Engineer: How does an antibody grip a surface where acidic side chains lie among aromatic rings and exposed backbone? That is the problem at this site on the bacterial divalent-cation tolerance protein CutA.

The target is: MSKYGIVLTTFENEKQAEPVINEIIKNKLAACIQEIKIKSHYIWKDELCHDDEILVLIKTRKEVYPELEKKLLELHPYETPEILMVDAEKGSKAYLAWIDEQTGKG

The starting Fv is: VH: QVQLVQSGAEVKKPGASVKVSCKAFGYTFTHFNIHWVRQAPGQGLEWVGWINPESGETRYAQKFQGRVTMTRDTSISTAYMELSRLRSDDTAVYYCARPLNKHYLKTIGYWGQGTMVTVSS VL: DIQMTQSPSSVSASVGDRVTIACQASQSVGFDLNWYQQRPGKAPQLLIYKAFNLNSGVPSRFSGSGSGTDFTLTINSLQPEDFATYYCQQYNGEPYTFGGGTKLEIK

Computed backbone of the complex, before any changes:
Amino acid sequence: MSKYGIVLTTFENEKQAEPVINEIIKNKLAACIQEIKIKSHYIWKDELCHDDEILVLIKTRKEVYPELEKKLLELHPYETPEILMVDAEKGSKAYLAWIDEQTGKG
Amino acid sequence: QVQLVQSGAEVKKPGASVKVSCKAFGYTFTHFNIHWVRQAPGQGLEWVGWINPESGETRYAQKFQGRVTMTRDTSISTAYMELSRLRSDDTAVYYCARPLNKHYLKTIGYWGQGTMVTVSS
Amino acid sequence: DIQMTQSPSSVSASVGDRVTIACQASQSVGFDLNWYQQRPGKAPQLLIYKAFNLNSGVPSRFSGSGSGTDFTLTINSLQPEDFATYYCQQYNGEPYTFGGGTKLEIK
Repeated sequence: MSKYGIVLTTFENEKQAEPVINEIIKNKLAACIQEIKIKSHYIWKDELCHDDEILVLIKTRKEVYPELEKKLLELHPYETPEILMVDAEKGSKAYLAWIDEQTGKG
Repeated sequence: QVQLVQSGAEVKKPGASVKVSCKAFGYTFTHFNIHWVRQAPGQGLEWVGWINPESGETRYAQKFQGRVTMTRDTSISTAYMELSRLRSDDTAVYYCARPLNKHYLKTIGYWGQGTMVTVSS
Repeated sequence: DIQMTQSPSSVSASVGDRVTIACQASQSVGFDLNWYQQRPGKAPQLLIYKAFNLNSGVPSRFSGSGSGTDFTLTINSLQPEDFATYYCQQYNGEPYTFGGGTKLEIK
């Protein structure tokens, strides 16, 4: 079972994402955070919605997830943000070691 | 575009009631709570409460419990705030307002133009 | 109820100045704090939500910081249109409560 995962969250735009991303990295809750422009489709109050958003990919250790989730819930501008962790089943040894190093585990 | 248009100024005597209207434009009225906030002349802002236009559920600040009634008519996209047993210190501009959008439902982002209510003998 | 205290109550400043406005909550509100600008005779307008996020169309000279009980609004390089009253407001709990306001006046 992998010790690593990727946490997915979304923001309305890059300006909203930046301070949250910076705080997560400063607190060593992630090794790397990548941003992707996306279009989201969903139903809200019986209406089909289309949003332009920023998807954020947070590379971290599963052990860190509870603290990362807490920080995201505190800082995220959305009231009900997407916060989902997907398993990183495999990764290169050097990259996984770097995740350990950046998240406070040597 | 989102717009909240309120009824005109009112002059009332102490002990009377006032009912202020707030008509919503540019969005689906039932999707967002309507908040009411008041401001006495030269003073700060005071939250009165909200109504959920879909359900009719209300929440009032304790200070206004028993004197305020918030209602709505979804057929004309209009919210109402009625304040009874008026006193001189109820003299204020009354604003209706709604959340910024579906992601920030607790952040008031759009305001009506305000309705001046003057209570004098 | 959560009491919000702003300081100073008024500030006299010149165009181009940097101004800071403080807001203090009687108990922790986390990041659940908004800042509003109100010009005379107008409704308030949202500047900043959740302590540090600029609302759409708000110039980058505005910024917010702080968490818990202590918050700051900063205006860099003050412009003529910035002379207004500024309010902080918490939404961590109902009733939502506002600070007393800070009137920013031209010197």

Analyst: Every structure and binding change here is computed by a predictive model, with nothing measured at the bench. Numbering is sequential along each chain. HC and LC mark the antibody's heavy and light chains, and unmarked residues are CutA's.

Engineer: What comes of HC H to W at position 31, H to W at 103 and K to Y at 106?

Analyst: HC H31 touches W44, K45 and E47; HC H103 touches D51, Y78 and E79; HC K106 meets E79. Predicted affinity falls. No reliable pose emerges, so crowding by larger rings is only a guess.

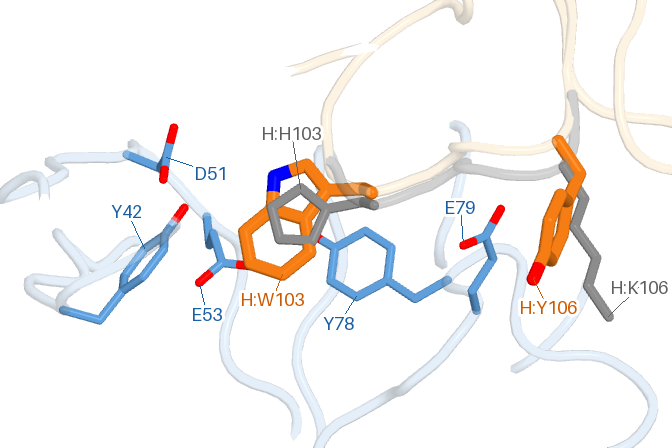
HC H to W at 103 and K to Y at 106 near D51, Y78 and E79, with old side chains gray, new ones orange and target residues blue. Throughout, dashed lines are the polar contacts of just the one model drawn; the text follows the consensus of the predictions, so the two can differ.

Engineer: And HC K to L at position 102 with LC N to L at 53?

Analyst: HC K102 forms a salt bridge with D51, hydrogen-bonds to Y42 and lies against W44 and C49; LC N53 grazes Q16 and P77. Predicted binding is far weaker. The placement is uncertain, but losing the charge pair is a plausible cause.

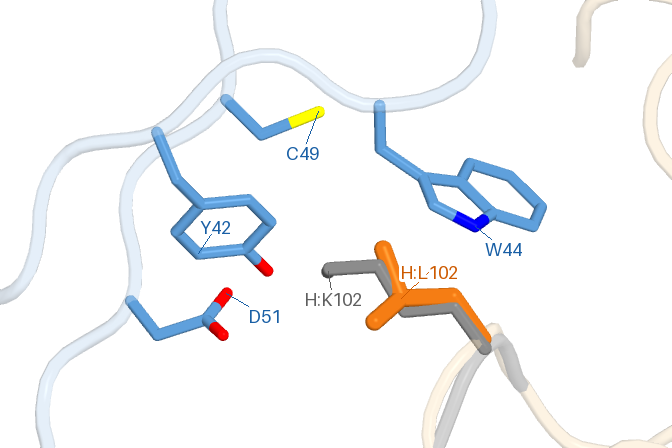
HC K to L at 102, with Y42, W44, C49 and D51.

Engineer: What about HC K to N at position 106 with LC K to L at 50?

Analyst: HC K106 bonds through its backbone to E79. LC K50 hydrogen-bonds to the E74 and H76 backbone and rests along L75, H76 and P77. This trial ranks lower, without a dependable pose. Leucine's side chain cannot donate those bonds, which may contribute.

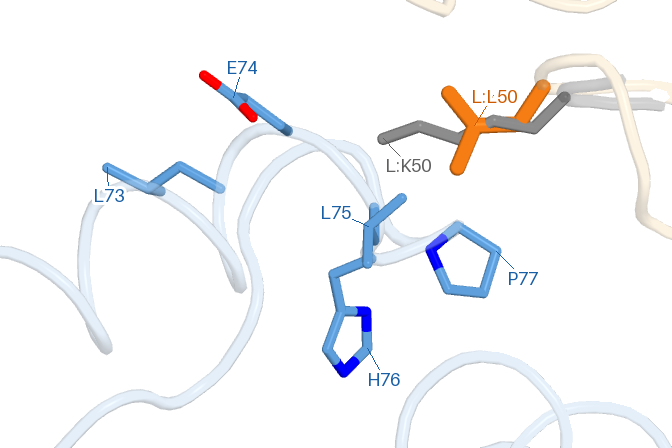
LC K to L at 50, beside L73 through P77.

Engineer: Suppose HC takes H to M at position 103 and K to Q at 106, with LC Y to Q at 49?

Analyst: The HC pair contacts D51, Y78 and E79, while framework residue LC Y49 hydrogen-bonds to Q16. Predicted affinity is about level. Methionine loses the D51 bond but keeps the Y78 packing and E79 backbone bond. HC Q106 still touches E79, and LC Q49 bonds to the P77 backbone, perhaps compensating.

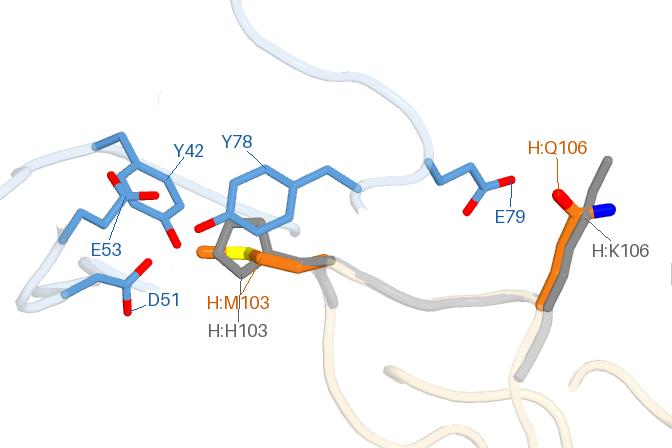
HC H to M at 103 and K to Q at 106, near D51, Y78 and E79.

Engineer: How do LC Y to W at position 49 and N to S at 53 fare?

Analyst: The tyrosine bonds to Q16, which the asparagine only brushes. The ranking hardly moves. Tryptophan rests on Q16 and P77, and Q16 gains bonds to the serine and the LC L54 backbone while losing one to HC Y104, apparently an even trade.

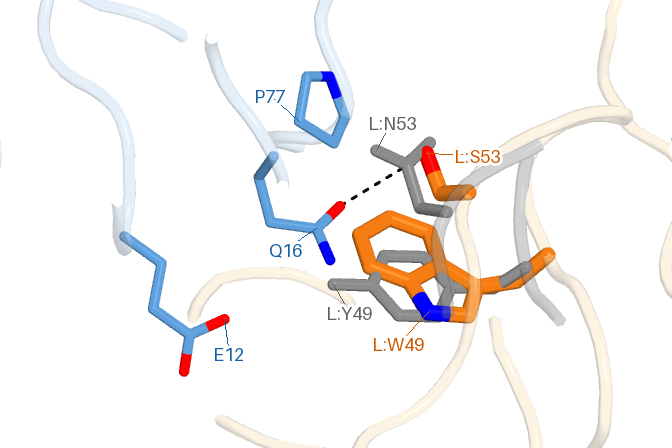
LC Y to W at 49 and N to S at 53, with E12, Q16 and P77.

Engineer: And HC K to A at position 106 with LC K to T at 50?

Analyst: These lysines contact E79 and the stretch from E74 to P77, respectively. Predicted affinity falls sharply. The pose is unresolved, though such short side chains probably cannot cover the same surface.

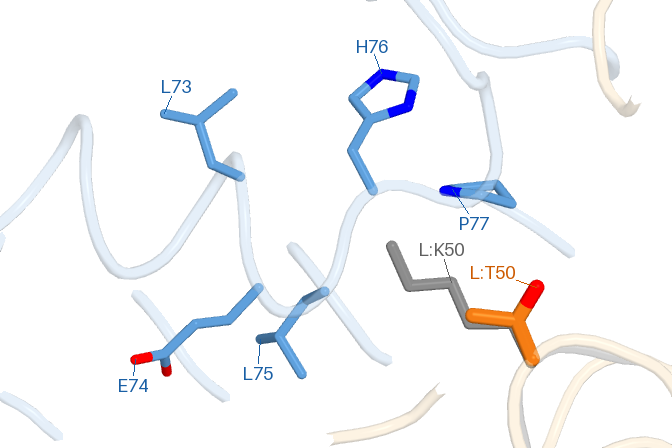
LC K to T at 50, beside L73 through P77.

Engineer: What of HC K to V at position 106 with LC N to D at 53?

Analyst: The lysine leans on E79; the asparagine skims Q16 and P77. Predicted binding is weaker. Valine keeps the E79 backbone bond but loses the packing, and aspartate stays peripheral. A more negative antibody may also suit this acidic site less.

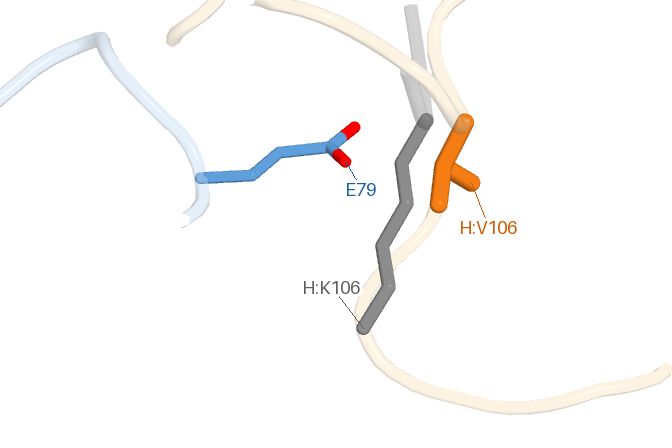
HC K to V at 106, beside E79.

Engineer: How about HC L to I at position 105, with LC K to I at 50 and N to V at 53?

Analyst: HC L105 bonds through its backbone to E79, LC K50 spans E74 to P77, and LC N53 makes little contact. The variant ranks far lower and cannot be placed reliably. These replacements all branch near the backbone, which might hinder the fit.

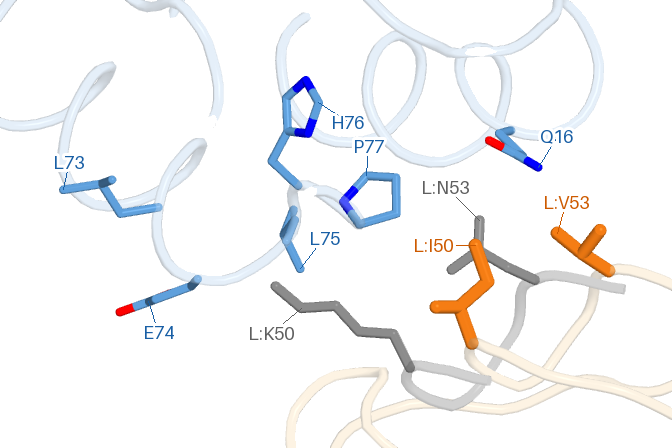
LC K to I at 50 and N to V at 53, with Q16 and L73 through P77.

Engineer: And LC K to I at position 50 with N to L at 53?

Analyst: Of these, only the lysine bonds to CutA, at E74 and H76. Predicted affinity is far lower, with no settled pose. Such a drop therefore needs no HC replacement, and suspicion falls on losing LC K50.

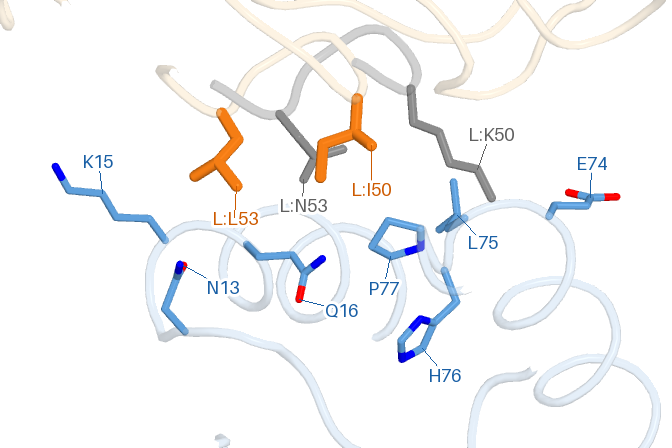
LC K to I at 50 and N to L at 53, near Q16 and E74 through P77.

Engineer: What follows from HC H to V at position 103 and K to E at 106?

Analyst: The histidine bonds to D51, and both contact E79. This trial is far inferior by the score. No trustworthy geometry is available, but glutamate could repel E79.

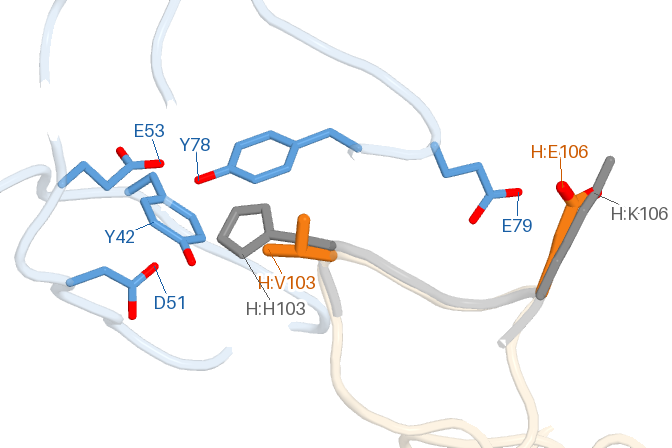
HC H to V at 103 and K to E at 106, near D51, Y78 and E79.

Engineer: Consider HC Y to F at position 104, with LC F to W at 31 and K to Q at 50.

Analyst: HC Y104 bonds to E12 and Q16 and lies against P77 and Y78. LC F31 covers E74 and L75, which LC K50 also contacts. Predicted binding is much weaker. Without a credible pose, the lost hydroxyl, larger ring and lost charge all remain candidates.

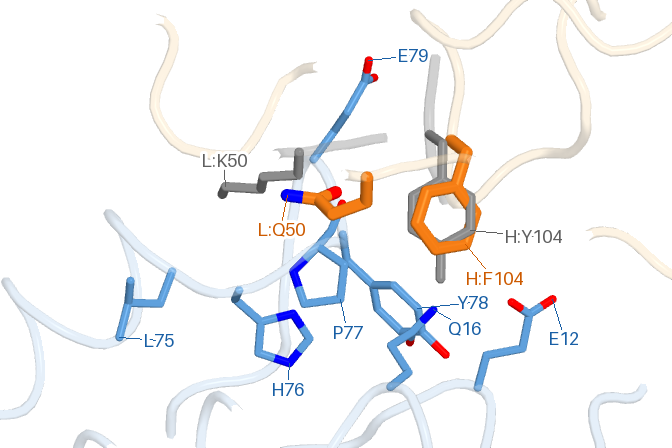
HC Y to F at 104 and LC K to Q at 50, with E12, Q16 and L75 through E79.

Engineer: What about HC Y to M at position 104 with LC Y to R at 49?

Analyst: Both tyrosines bond to Q16, and HC Y104 also reaches E12, P77 and Y78. Predicted affinity rises, and both replacements enter the running best. Methionine sits against P77 and arginine forms a salt bridge with E12, although HC L105 loses its E79 bond. Flexible packing, the charge pair or both may be responsible.

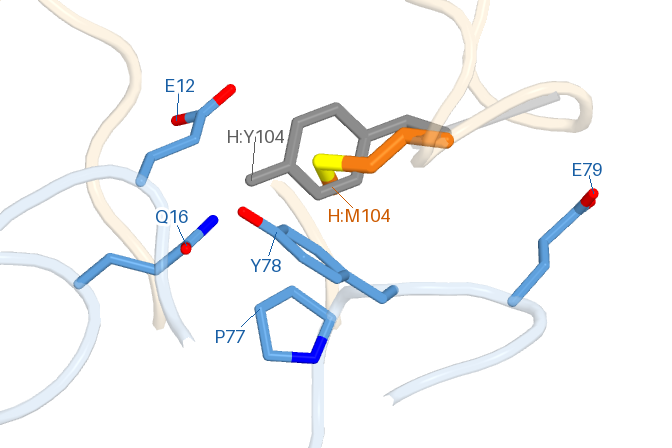
HC Y to M at 104, near E12, Q16, P77 and Y78.

Engineer: From there, what of LC R to N at position 49, K to Y at 50 and F to L at 52?

Analyst: The arginine pairs with E12, the lysine spans E74 to P77, and the phenylalanine covers P19, V20 and L75. Predicted binding is essentially unchanged. Asparagine finds no steady partner, leucine keeps only P19, and HC L105 gains W44. Tyrosine reproduces the lysine's bonds and packing, suggesting that charge is dispensable there.

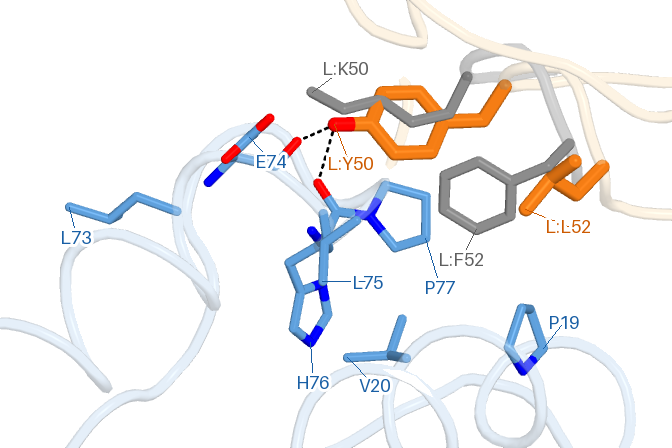
LC K to Y at 50 and F to L at 52, with P19, V20 and L73 through P77.

Engineer: And HC F to Y at position 32 with LC K to F at 50?

Analyst: HC F32 rests on W44; LC K50 bonds to E74 and H76. The trial roughly ties the running best. Tyrosine retains W44, and phenylalanine covers L75 through P77 without those bonds. That packing may suffice, helped by HC L105 reaching W44 and LC N53 bonding to Q16.

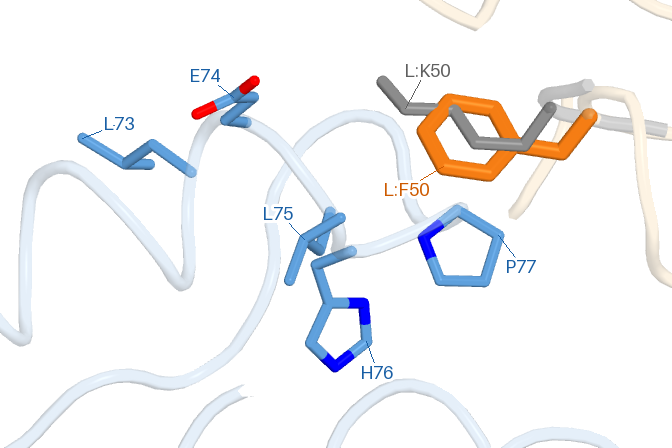
LC K to F at 50, beside L73 through P77.

Engineer: How do HC T to V at position 30 and N to D at 101 fare with LC L to V at 54?

Analyst: HC T30 brushes K45, HC N101 hydrogen-bonds to E12, and LC L54 has no lasting contact. Predicted affinity is lower. The valines add no contacts, while aspartate sits near E12, probably repelling it. LC K50 also loses L75, though HC L105 regains its E79 bond.

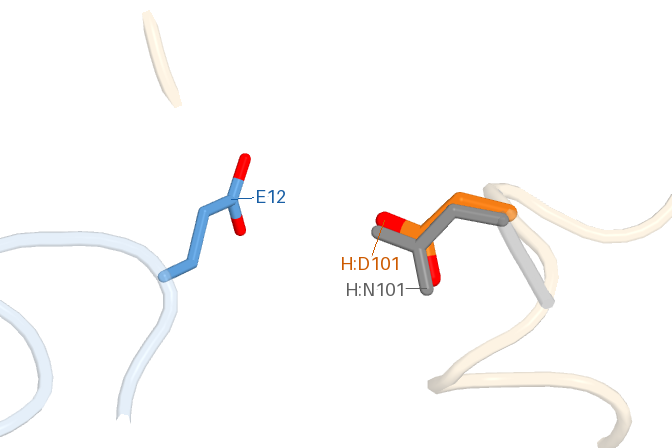
HC N to D at 101, beside E12.

Engineer: Suppose HC takes H to E at position 31 and H to D at 103, with LC K to L at 50?

Analyst: HC H31 touches W44, K45 and E47; HC H103 touches Y42, D51, Y78 and E79; LC K50 spans E74 to P77. Predicted affinity falls steeply. The pose is doubtful, but acids facing E47 and D51 could compound the lysine's loss.

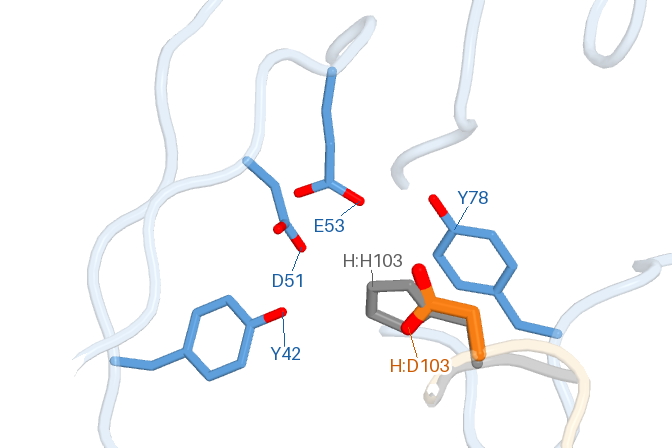
HC H to D at 103, overlaid on the earlier design's pose, with Y42, D51, E53 and Y78.

Engineer: What about HC T to K at position 28, with LC F to I at 52 and S to G at 56?

Analyst: The threonine bonds to E47, the phenylalanine covers P19, V20 and L75, and the serine grazes N13. This ranks lower. Lysine scarcely meets E47, isoleucine only skims P19, and glycine has no steady contact. HC H31 also loses a K45 bond. These losses seem to outweigh added bonds from HC L105 to E79 and LC K50 to L73.

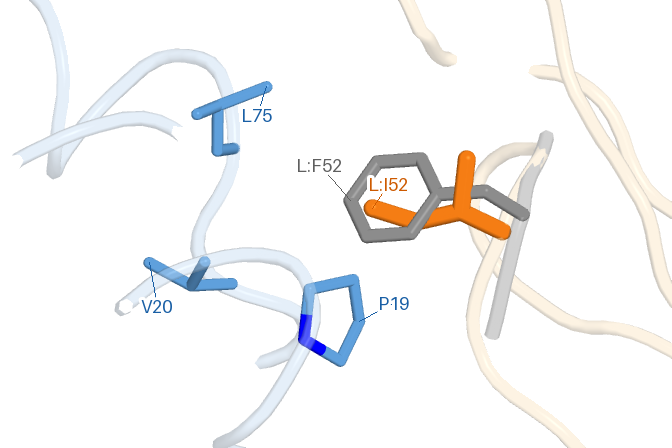
LC F to I at 52, with P19, V20 and L75.

Engineer: And HC L to F at position 105, with LC F to Y at 31 and R to Y at 49?

Analyst: HC L105 lightly touches W44 and E79, LC F31 covers E74 and L75, and LC R49 pairs with E12. Predicted binding is stronger, making this the running best. HC F105 lies against E79, LC Y31 keeps the same partners, and LC Y49 bonds to Q16 and rests on P77. Fuller aromatic packing may outweigh losing the salt bridge and HC K102's contact with C49, though no replacement is isolated.

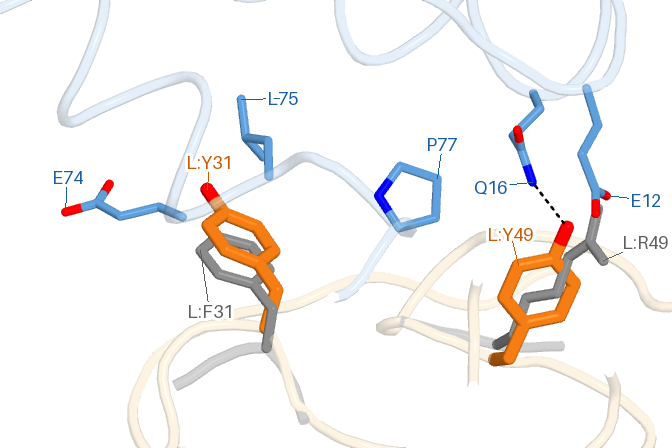
LC F to Y at 31 and R to Y at 49, with E12, Q16, E74, L75 and P77.

Engineer: Which design ranks highest overall?

Analyst: That one, which ranks far higher than the start and has a confidently modelled interface. It differs by HC M104, HC F105 and LC Y31: VH: QVQLVQSGAEVKKPGASVKVSCKAFGYTFTHFNIHWVRQAPGQGLEWVGWINPESGETRYAQKFQGRVTMTRDTSISTAYMELSRLRSDDTAVYYCARPLNKHMFKTIGYWGQGTMVTVSS VL: DIQMTQSPSSVSASVGDRVTIACQASQSVGYDLNWYQQRPGKAPQLLIYKAFNLNSGVPSRFSGSGSGTDFTLTINSLQPEDFATYYCQQYNGEPYTFGGGTKLEIK

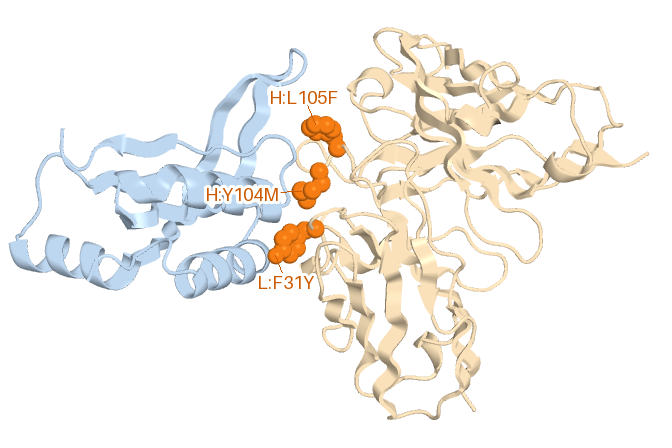
The final complex, with CutA pale blue, the antibody pale orange and side chains differing from the start as orange spheres.

Engineer: What does CutA want from a binder?

Analyst: The predictions favor hydrogen-bond donors facing its acids: HC T28 at E47, HC N101 at E12, and HC K102 and H103 at D51, although methionine is tolerated at HC 103 in one combination. They favor rings at HC 31 and 32 against W44, methionine at HC 104 over P77 and Y78, and HC F105 and K106 against E79.

They also favor aromatics at LC 31, 49 and 52, and lysine or an aromatic ring at LC 50 along L75 through P77. Variants rank lower with leucine, isoleucine, threonine or glutamine at LC 50, leucine at HC 102, or acids facing CutA's own. Because replacements always come in groups, each preference remains an inference.